# Designing an antibody Fv against a DUF982 domain-containing protein

The target is a DUF982 domain-containing protein from the Brucella/Ochrobactrum group: MPFFNEASRIYIPAEVDFLRSCFTNAAVLLEESDHNYSGSELASCILMLYEHGLRERSRLTELAARLAHQRYTIRHDLRAMQTNSDIPEGTNNPVVG

The starting Fv, with VH and VL each numbered sequentially: VH: EVQLQQSGAELVKAGASVKLSCPASGLTSTANLSHWVKQRPEQGLEWIGRISTLFGSPKFDPKFQGKATITADTSSNTAYLQLSSLTSEDTAVYYCARRVGKDEFYWGQGTTLTVSS VL: DIQMTQSSSSFSVSLGDRVTITCKATEDINGELAWYQQKPGSAPRLLISGADDLETGVPSRFSGSGSGKDYTLSITSLQTEDVATYYCQQYYQSRLTFGGGTKLEIK

Computed backbone of the complex, before any changes:
């Protein structure tokens, strides 16, 4: 819901409705298939594809869903490789003054 | 017009396997959720499972684990349901359904499967 | 997982009746509920999505309402073509579940 608030300053209401519809449909595809994503990344993917000229709802939705999941997976794969469970549960870091 | 034209009726011997198909036409998107639903004679609707035509990732009701396999071919926009080790309990009408958006669902006409002994 | 219960398996009805069919979910489904009409030998027909949104081409005598776990389908002047079995279905979870169905039968 909070996504595309800045878009209303650039696009007419019909365009904002279109972008939000693409977001909702992409979210359904991702969530119902158990594919993780970030809402902000999905919104960014939709705007990027729109700015590159995609205007067909289903194609924009499909590509945005695919890209958003890829970005999530790459980011979390890189983070998993870096952390690899190095910090045990219950470890406290002291406050450094 | 969106149409899910399911494959024709099947008469199959107990113990065999069958593969049902659900090609879609008229969909503006090849990315959707393809569901399969079973309905035994004079009984209700049972969800079997679904697959994403975009991501794959089949998911099944526990009652159909090991019984059902769901696949999709995105190039032909077709979803498939394979049922193995058929018994008389598998005699039913099988529907495919596609969820294309938040509240947008399309259903096929159903495929009647009869399992003979 | 979420189970859907339709408390009545059948109703005996007369033409012109007001009919109310209920559906209860075991968990809050946030209005992500559909109603289907099914006649013998035919696939289910989507009537209502989002608990209260009529699908295109569905007569206005059909309406849906409810929230949380409790939902209803109403028909306000039963016509001959409305004699069918009605199913509710949740789509809040990826594992879709259906109510057991409510069959309308003419007296």
């Amino acid at each position: 819901m909070p996504f595309f608030n800045e878009a209303s300053r650039i696009y007419i209401p019909a365009e904002v409705d279109f972008l939000r519809s693409c977001f909702t449909n992409a979210a359904v595809l991702l969530e119902e298939s158990d594919h993780n994503y970030s809402g902000s990344e999905l919104a960014s993917c939709i705007l990027m594809l729109y700015e590159h000229g995609l205007r067909e709802r289903s194609r924009l939705t499909e590509l945005a869903a695919r890209l958003a999941h890829q970005r999530y997976t790459i980011r979390h794969d890189l983070r998993a490789m870096q952390t690899n469970s190095d910090i045990p549960e219950g470890t406290n870091n002291p406050v450094v003054g | 017009e969106v149409q899910l034209q399911q494959s024709g009726a099947e008469l199959v011997k107990a113990g065999a396997s069958v593969k049902l198909s659900c090609p879609a036409s008229g969909l503006t998107s090849t990315a959707n959720l393809s569901h399969w639903v079973k309905q035994r004679p004079e009984q209700g609707l049972e969800w079997i499972g679904r697959i994403s035509t975009l991501f794959g990732s089949p998911k099944f009701d526990p009652k159909f684990q090991g019984k059902a396999t769901i696949t999709a071919d995105t190039s032909s926009n077709t979803a498939y349901l394979q049922l193995s080790s058929l018994t008389s309990e598998d005699t039913a009408v099988y529907y495919c359904a596609r969820r294309v958006g938040k509240d947008e669902f399309y259903w096929g006409q159903g495929t009647t499967l009869t399992v003979s002994s | 997982d979420i189970q859907m219960t339709q408390s009545s398996s059948s109703f005996s009805v007369s033409l012109g009746d007001r009919v109310t069919i209920t559906c209860k979910a075991t968990e809050d489904i946030n209005g992500e509920l559909a109603w289907y009409q099914q006649k013998p030998g035919s696939a289910p027909r989507l009537l209502i999505s989002g608990a209260d949104d009529l699908e295109t081409g569905v007569p206005s005598r059909f309406s849906g309402s409810g929230s949380g776990k409790d939902y209803t389908l109403s028909i306000t002047s039963l016509q001959t073509e409305d004699v069918a079995t009605y199913y509710c279905q949740q789509y809040y979870q990826s594992r879709l579940t259906f109510g057991g169905g409510t069959k309308l039968e003419i007296k």

All structures and binding effects described here are computed, not measured.

## 1. VH S52E, L54V, F55L and VL S94L

This four-substitution mutant underperforms the starting design in silico. In the starting complex, VH F55 lies among target L30, S33, H35, A65, R66 and H69, and VH L54 rests against target E62 and R66. VH S52 grazes target S33, while VL S94 meets target E32.

The mutant cannot be placed reliably on the target, so its contacts are unknown. Shrinking both 54 and 55 may give up useful nonpolar surface, but the new charge at 52 or the bulk at 94 could also be responsible. The starting sequence remains the working design.

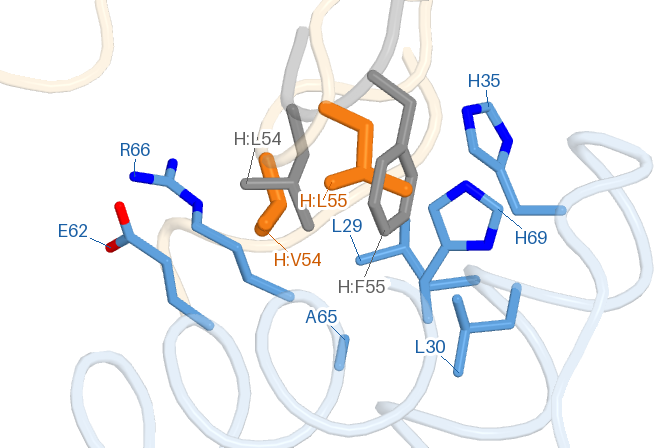
VH F55L and L54V near target L30, H35, E62, A65, R66 and H69, with old side chains in gray, new ones in orange and target residues in blue. Dashes in these pictures mark polar contacts in a single prediction; the description keeps to bonds found in a majority of the models.

## 2. VH L33R and VL S94G

The predicted effect of this pair is negative, and neither substitution is kept. VH L33 and VL S94 both sit against target E32. An arginine beside a glutamate looks attractive, but a salt bridge needs room and suitable geometry as well as opposite charges. With no trustworthy model of the mutant complex, the roles of the two substitutions cannot be separated.

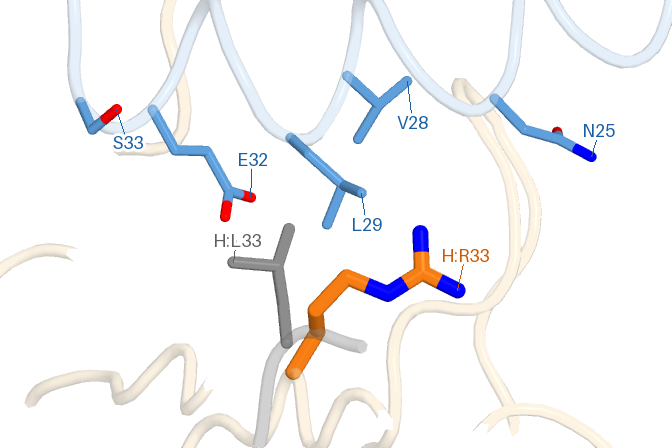
VH L33R beside target L29, E32 and S33.

## 3. VH S29V

VH S29V is predicted to improve binding and enters the working design. The serine lay against target S58. The valine leans on target R57 instead, and neighboring VH T30 gains a backbone hydrogen bond to target S58.

Some contacts lapse: VH F55 with target H69, VH R99 with target V28, and VH K102 with target T24. A side chain branched at its β-carbon restricts the backbone, so valine may help by settling CDR-H1 in a more favorable position.

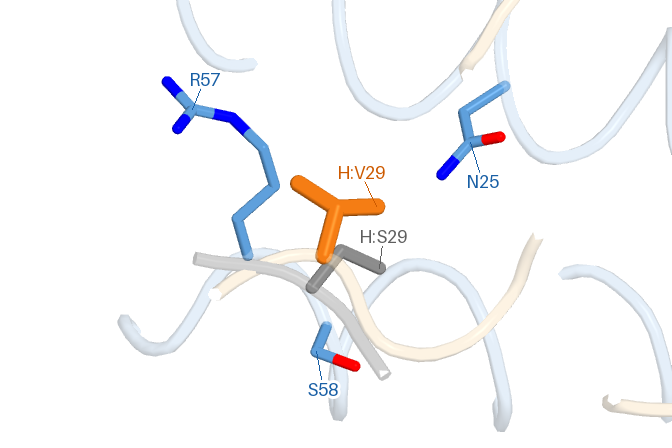
VH S29V near target N25, R57 and S58, with the old binder laid onto the new pose.

## 4. VH A31S, L54I, K59R and R99Y

The mutant carrying these four substitutions scores far below the working design and is dropped. Beforehand, VH R99 forms a salt bridge with target E32, and VH K59 forms one with target D34. VH L54 contacts target L29, E62 and R66, with a backbone hydrogen bond to the last, while VH A31 only brushes target L29 and S58.

No dependable pose emerges for the mutant. K59R preserves a positive charge whereas R99Y removes one, making the tyrosine a reasonable suspect, though it is not tested alone.

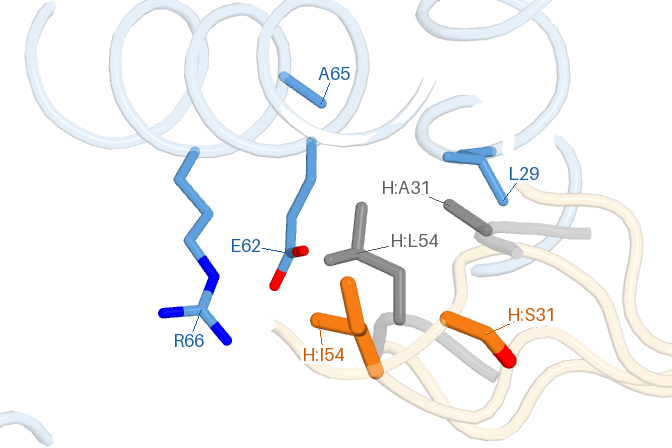
VH L54I and A31S near target L29, E62, A65 and R66.

## 5. VH R99W and VL S94Y

Together these substitutions are predicted to impair binding severely, and both are discarded. Each replaces a partner of target E32: VH R99 supplies a salt bridge and VL S94 a hydrogen bond. The mutant's binding mode is unresolved, but two bulky, uncharged rings could plausibly crowd the glutamate while leaving its charge unbalanced.

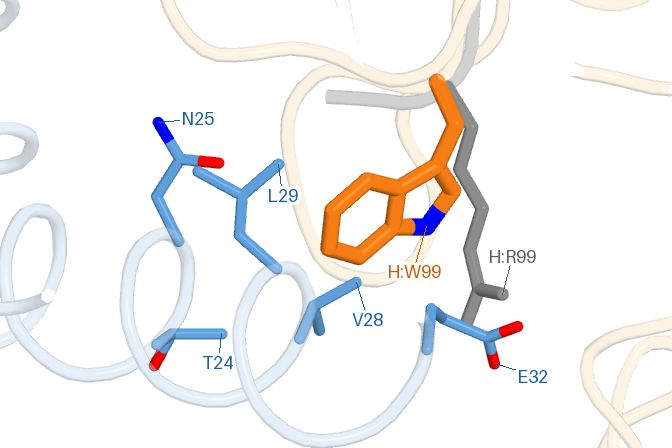
VH R99W near target N25, V28, L29 and E32, with the mutant laid onto the earlier design's pose.

## 6. VH T30S

This single substitution underperforms in silico, so the threonine stays. VH T30 hydrogen-bonds to target S58 through both its backbone and its side chain. Serine could in principle make the same bonds, yet the mutant yields no convincing complex. The only difference is a methyl group, which may help orient the hydroxyl or steady the loop.

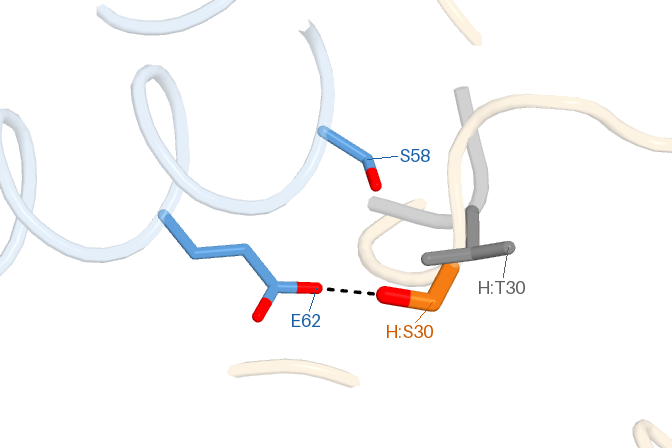
VH T30S beside target S58 and E62.

## 7. VH T28L and S57Y

The predicted effect here is strongly negative, leaving the working design unchanged. Both original residues are peripheral: VH T28 skims target S58, and VH S57 skims target S33 and H35. A light contact does not guarantee space for a larger side chain. Crowding or a distorted loop could explain the result, but the mutant's placement is too uncertain to tell.

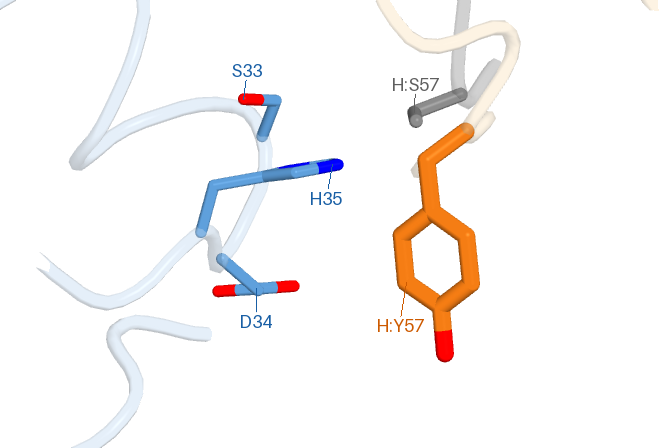
VH S57Y near target S33, D34 and H35.

## 8. VH R50Y and L54A

This double mutant scores well below the working design and is set aside. VH R50 donates a hydrogen bond to the backbone of target E32, and VH L54 lies against target L29, E62 and R66.

The new contacts cannot be modelled with confidence. Tyrosine takes a positive charge away from an acidic stretch of the target, and alanine removes most of the leucine's contact surface. Either loss could be costly.

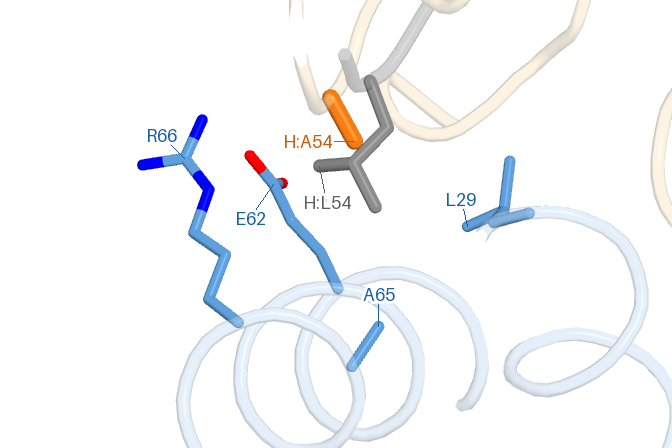
VH L54A near target L29, E62, A65 and R66.

## 9. VH G101P and VL S94G

This pair outperforms the working design in silico, and both substitutions are carried forward. VH G101 made a backbone hydrogen bond to target N25. Proline has no amide hydrogen to donate, but its ring settles against target N25, V28 and L29. At VL 94, glycine gives up the hydrogen bond to target E32 and retains only a faint contact.

Elsewhere, VH R50 gains a salt bridge to target D34, VH A31 meets target L29, and VH K102 returns to target T24. VH F55 loses touch with target L29 and S33. The gain may come from this wider rearrangement, and neither substitution can claim it alone. VL S94G also appeared in mutant 2, a reminder that a poor combination need not disqualify each of its parts.

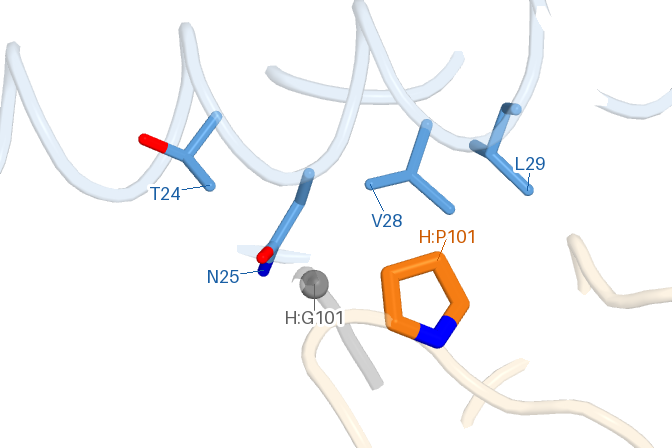
VH G101P beside target N25, V28 and L29.

## 10. VH A31I, N32D, L33I and P101G

These four substitutions are predicted to be helpful as a group and join the working design. VH L33 touched target E32 and S33, and isoleucine extends that contact to target L29. VH I31 keeps the alanine's contact with target E62 but not with L29. VH D32, like the asparagine, only grazes target L29. Back as glycine, VH 101 makes just light contact with target N25 and V28, so the proline is evidently dispensable in this setting.

VH H35 now lies against target E32 and hydrogen-bonds to it, while VL E32 is no longer close to that like-charged residue. VH V29 picks up target S58. The losses are a hydrogen bond from VH T30 to target E62 and the contact of VH F55 with target A65. A better environment for target E32 is a plausible source of the gain.

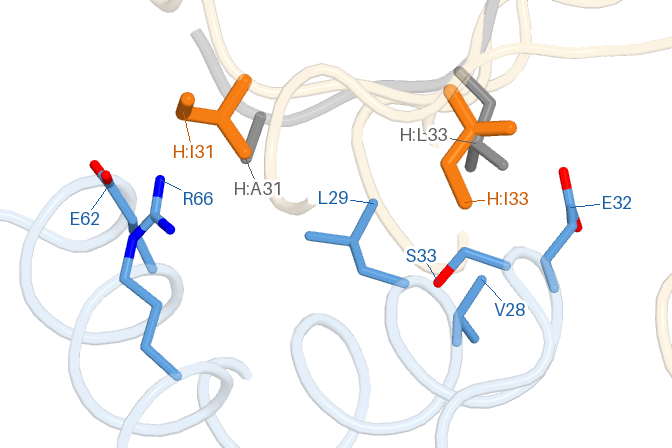
VH L33I and A31I near target L29, E32, S33 and E62.

## 11. VH V29T and P58T

The predicted effect is positive, and both threonines are retained. VH T29 touches target S58 more lightly than valine did, and VH 58 has no persistent target contact before or after. The contacts therefore do not explain the improvement. Threonine preserves β-branching at 29 and replaces a rigid proline at 58, so loop conformation may be involved.

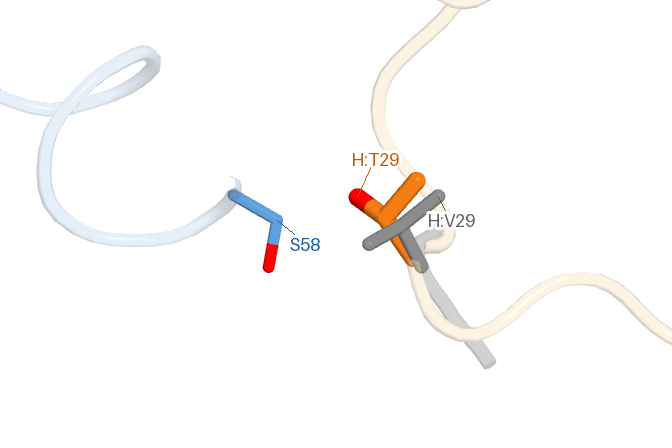
VH V29T beside target S58.

## 12. VH H35K, S57H, R99K and G101N

This mutant underperforms by a wide margin in silico and is not pursued. In the working design, VH H35 hydrogen-bonds to target E32, and VH R99 forms a salt bridge with it while resting on target V28. VH S57 lightly touches target S33 and H35, as VH G101 does target N25 and V28.

No credible pose is found. Lysines offer positive charge but cannot reproduce the flat shapes and hydrogen-bond geometry of histidine and arginine. The larger residues at 57 and 101 may also contribute.

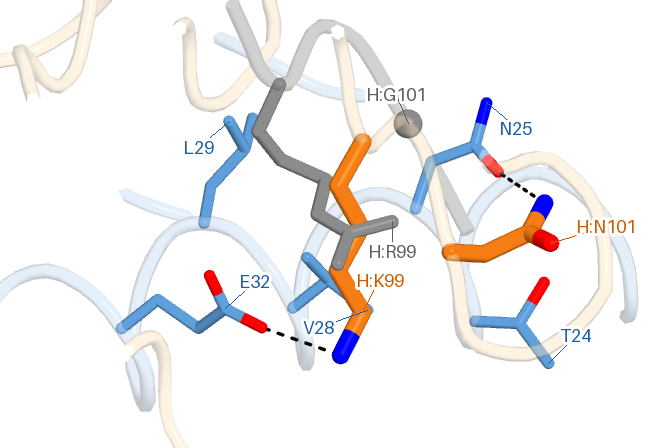
VH R99K and G101N near target N25, V28, L29 and E32.

## 13. VH T29S, I31A, I33L and VL G94S

Restoring these four starting residues is predicted to be very harmful, so the working design stands. VH L33 touches only target E32, whereas isoleucine also reached target L29 and S33. VH H35 loses both its hydrogen bond and its close contact with target E32, and VL S94 now sits against that glutamate.

VH A31 still meets target E62, and VH S29 brushes target S58 and E62. VH R50 gains a hydrogen bond to the backbone of target E32 and VH L54 reaches target L29, but these do not compensate. The pattern suggests that the fit around target E32 matters, without singling out one substitution.

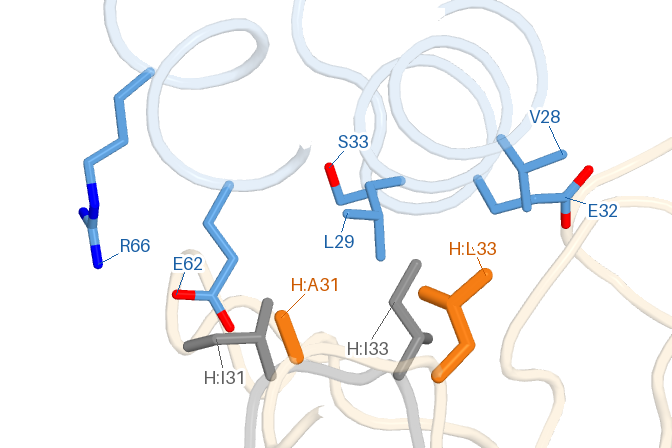
VH I33L and I31A near target L29, E32, S33 and E62.

## 14. VH R50K and S52V

The mutant scores below the working design and is not adopted. VH R50 lay against target S33, hydrogen-bonded to its backbone and formed a salt bridge with target D34. Lysine turns instead to target E32, making a salt bridge and a hydrogen bond to its backbone. VH V52 presses against target L29, E32 and S33, where serine only skimmed S33.

VH I31 and L54 gain target L29, and VH F55 gains target S33. However, VH I33 loses target L29 and S33, and VH H35 loses its hydrogen bond to target E32. The new contacts appear to displace more valuable ones.

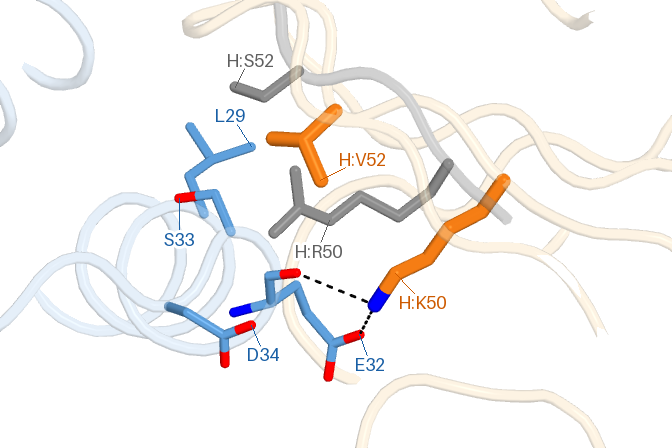
VH R50K and S52V near target L29, E32, S33 and D34.

## 15. VH I31A, V100T and VL Q93R, G94S

This set is predicted to impair binding greatly, and none of it is kept. VH A31 maintains contact with target E62. VH T100 grazes target N25 where valine grazed L29. VL Q93 lightly touched target D34, but arginine finds no steady partner despite its complementary charge. VL S94 rests on target E32, where glycine only skirted target E31, E32 and D34, and VH R50 gains a hydrogen bond to the backbone of target E32.

These modest changes do not account for so large a drop. Mutant 13 shares VH I31A and VL G94S, which casts suspicion on that pair without separating them.

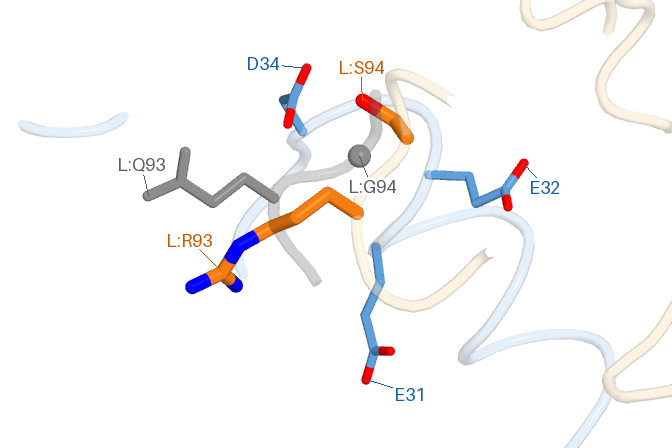
VL G94S and Q93R near target E31, E32 and D34.

## 16. VH I31L and S52I

The predicted effect of these two substitutions is sharply negative, and both are rejected. VH I31 lies against target E62, and VH S52 just reaches target S33. The mutant has no well-defined bound position. Leucine changes the branching at 31, while isoleucine adds bulk at 52. Glutamate, valine and isoleucine at 52 all occur in poorer mutants, which hints at limited room, although each came with other substitutions.

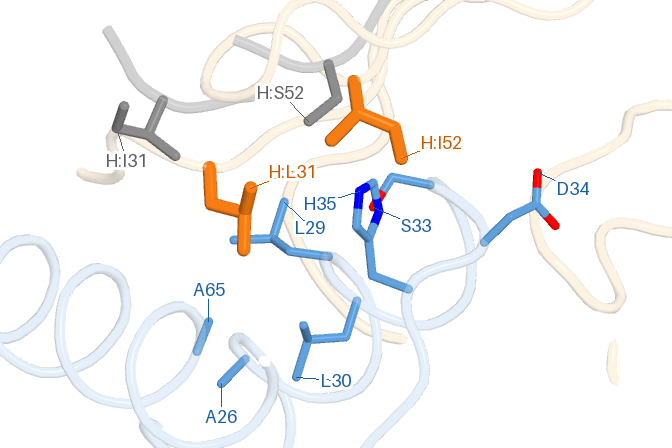
VH I31L and S52I near target L29, L30, S33 and H35, with the mutant laid onto the earlier design's pose.

## What the predictions favor for this target

The best design overall is mutant 11, which scores far above the start and has a confidently modelled interface. It carries VH S29T, A31I, N32D, L33I and P58T, plus VL S94G.

Its sequence is: VH: EVQLQQSGAELVKAGASVKLSCPASGLTTTIDISHWVKQRPEQGLEWIGRISTLFGSTKFDPKFQGKATITADTSSNTAYLQLSSLTSEDTAVYYCARRVGKDEFYWGQGTTLTVSS VL: DIQMTQSSSSFSVSLGDRVTITCKATEDINGELAWYQQKPGSAPRLLISGADDLETGVPSRFSGSGSGKDYTLSITSLQTEDVATYYCQQYYQGRLTFGGGTKLEIK

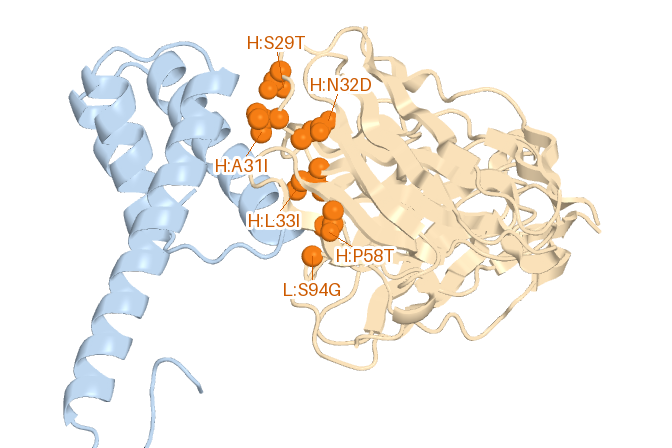
The whole final complex, with the target in pale blue, the binder in pale orange and side chains that differ from the start as orange spheres.

The modelled interface belongs mostly to VH and centers on target E32, S33 and D34. The predictions favor positive charges and hydrogen-bond donors here: VH R99 and H35 for target E32, VH R50 for target S33 and D34, and VH K59 for target D34. Nearby, VH K102 contacts target T24 and V28 and makes a backbone hydrogen bond to target N25.

Around this polar center, the predictions favor nonpolar side chains of particular shapes. VH I33 fits against target L29, E32 and S33, VH I31 against target E62, VH L54 against target E62 and R66, and VH F55 against target L30, H35 and H69. They also favor a β-branched residue at VH 29, threonine at VH 30, and small residues at VH 52, VH 57 and VL 94. VL E32 remains near the like-charged target E31, a possible weakness left untested.

The changes to avoid, as far as these mostly combined substitutions show, are replacing VH R50 or R99 even with lysine, trimming VH L54 or F55, enlarging the small residues, and adding contacts that cost VH H35 its hydrogen bond to target E32.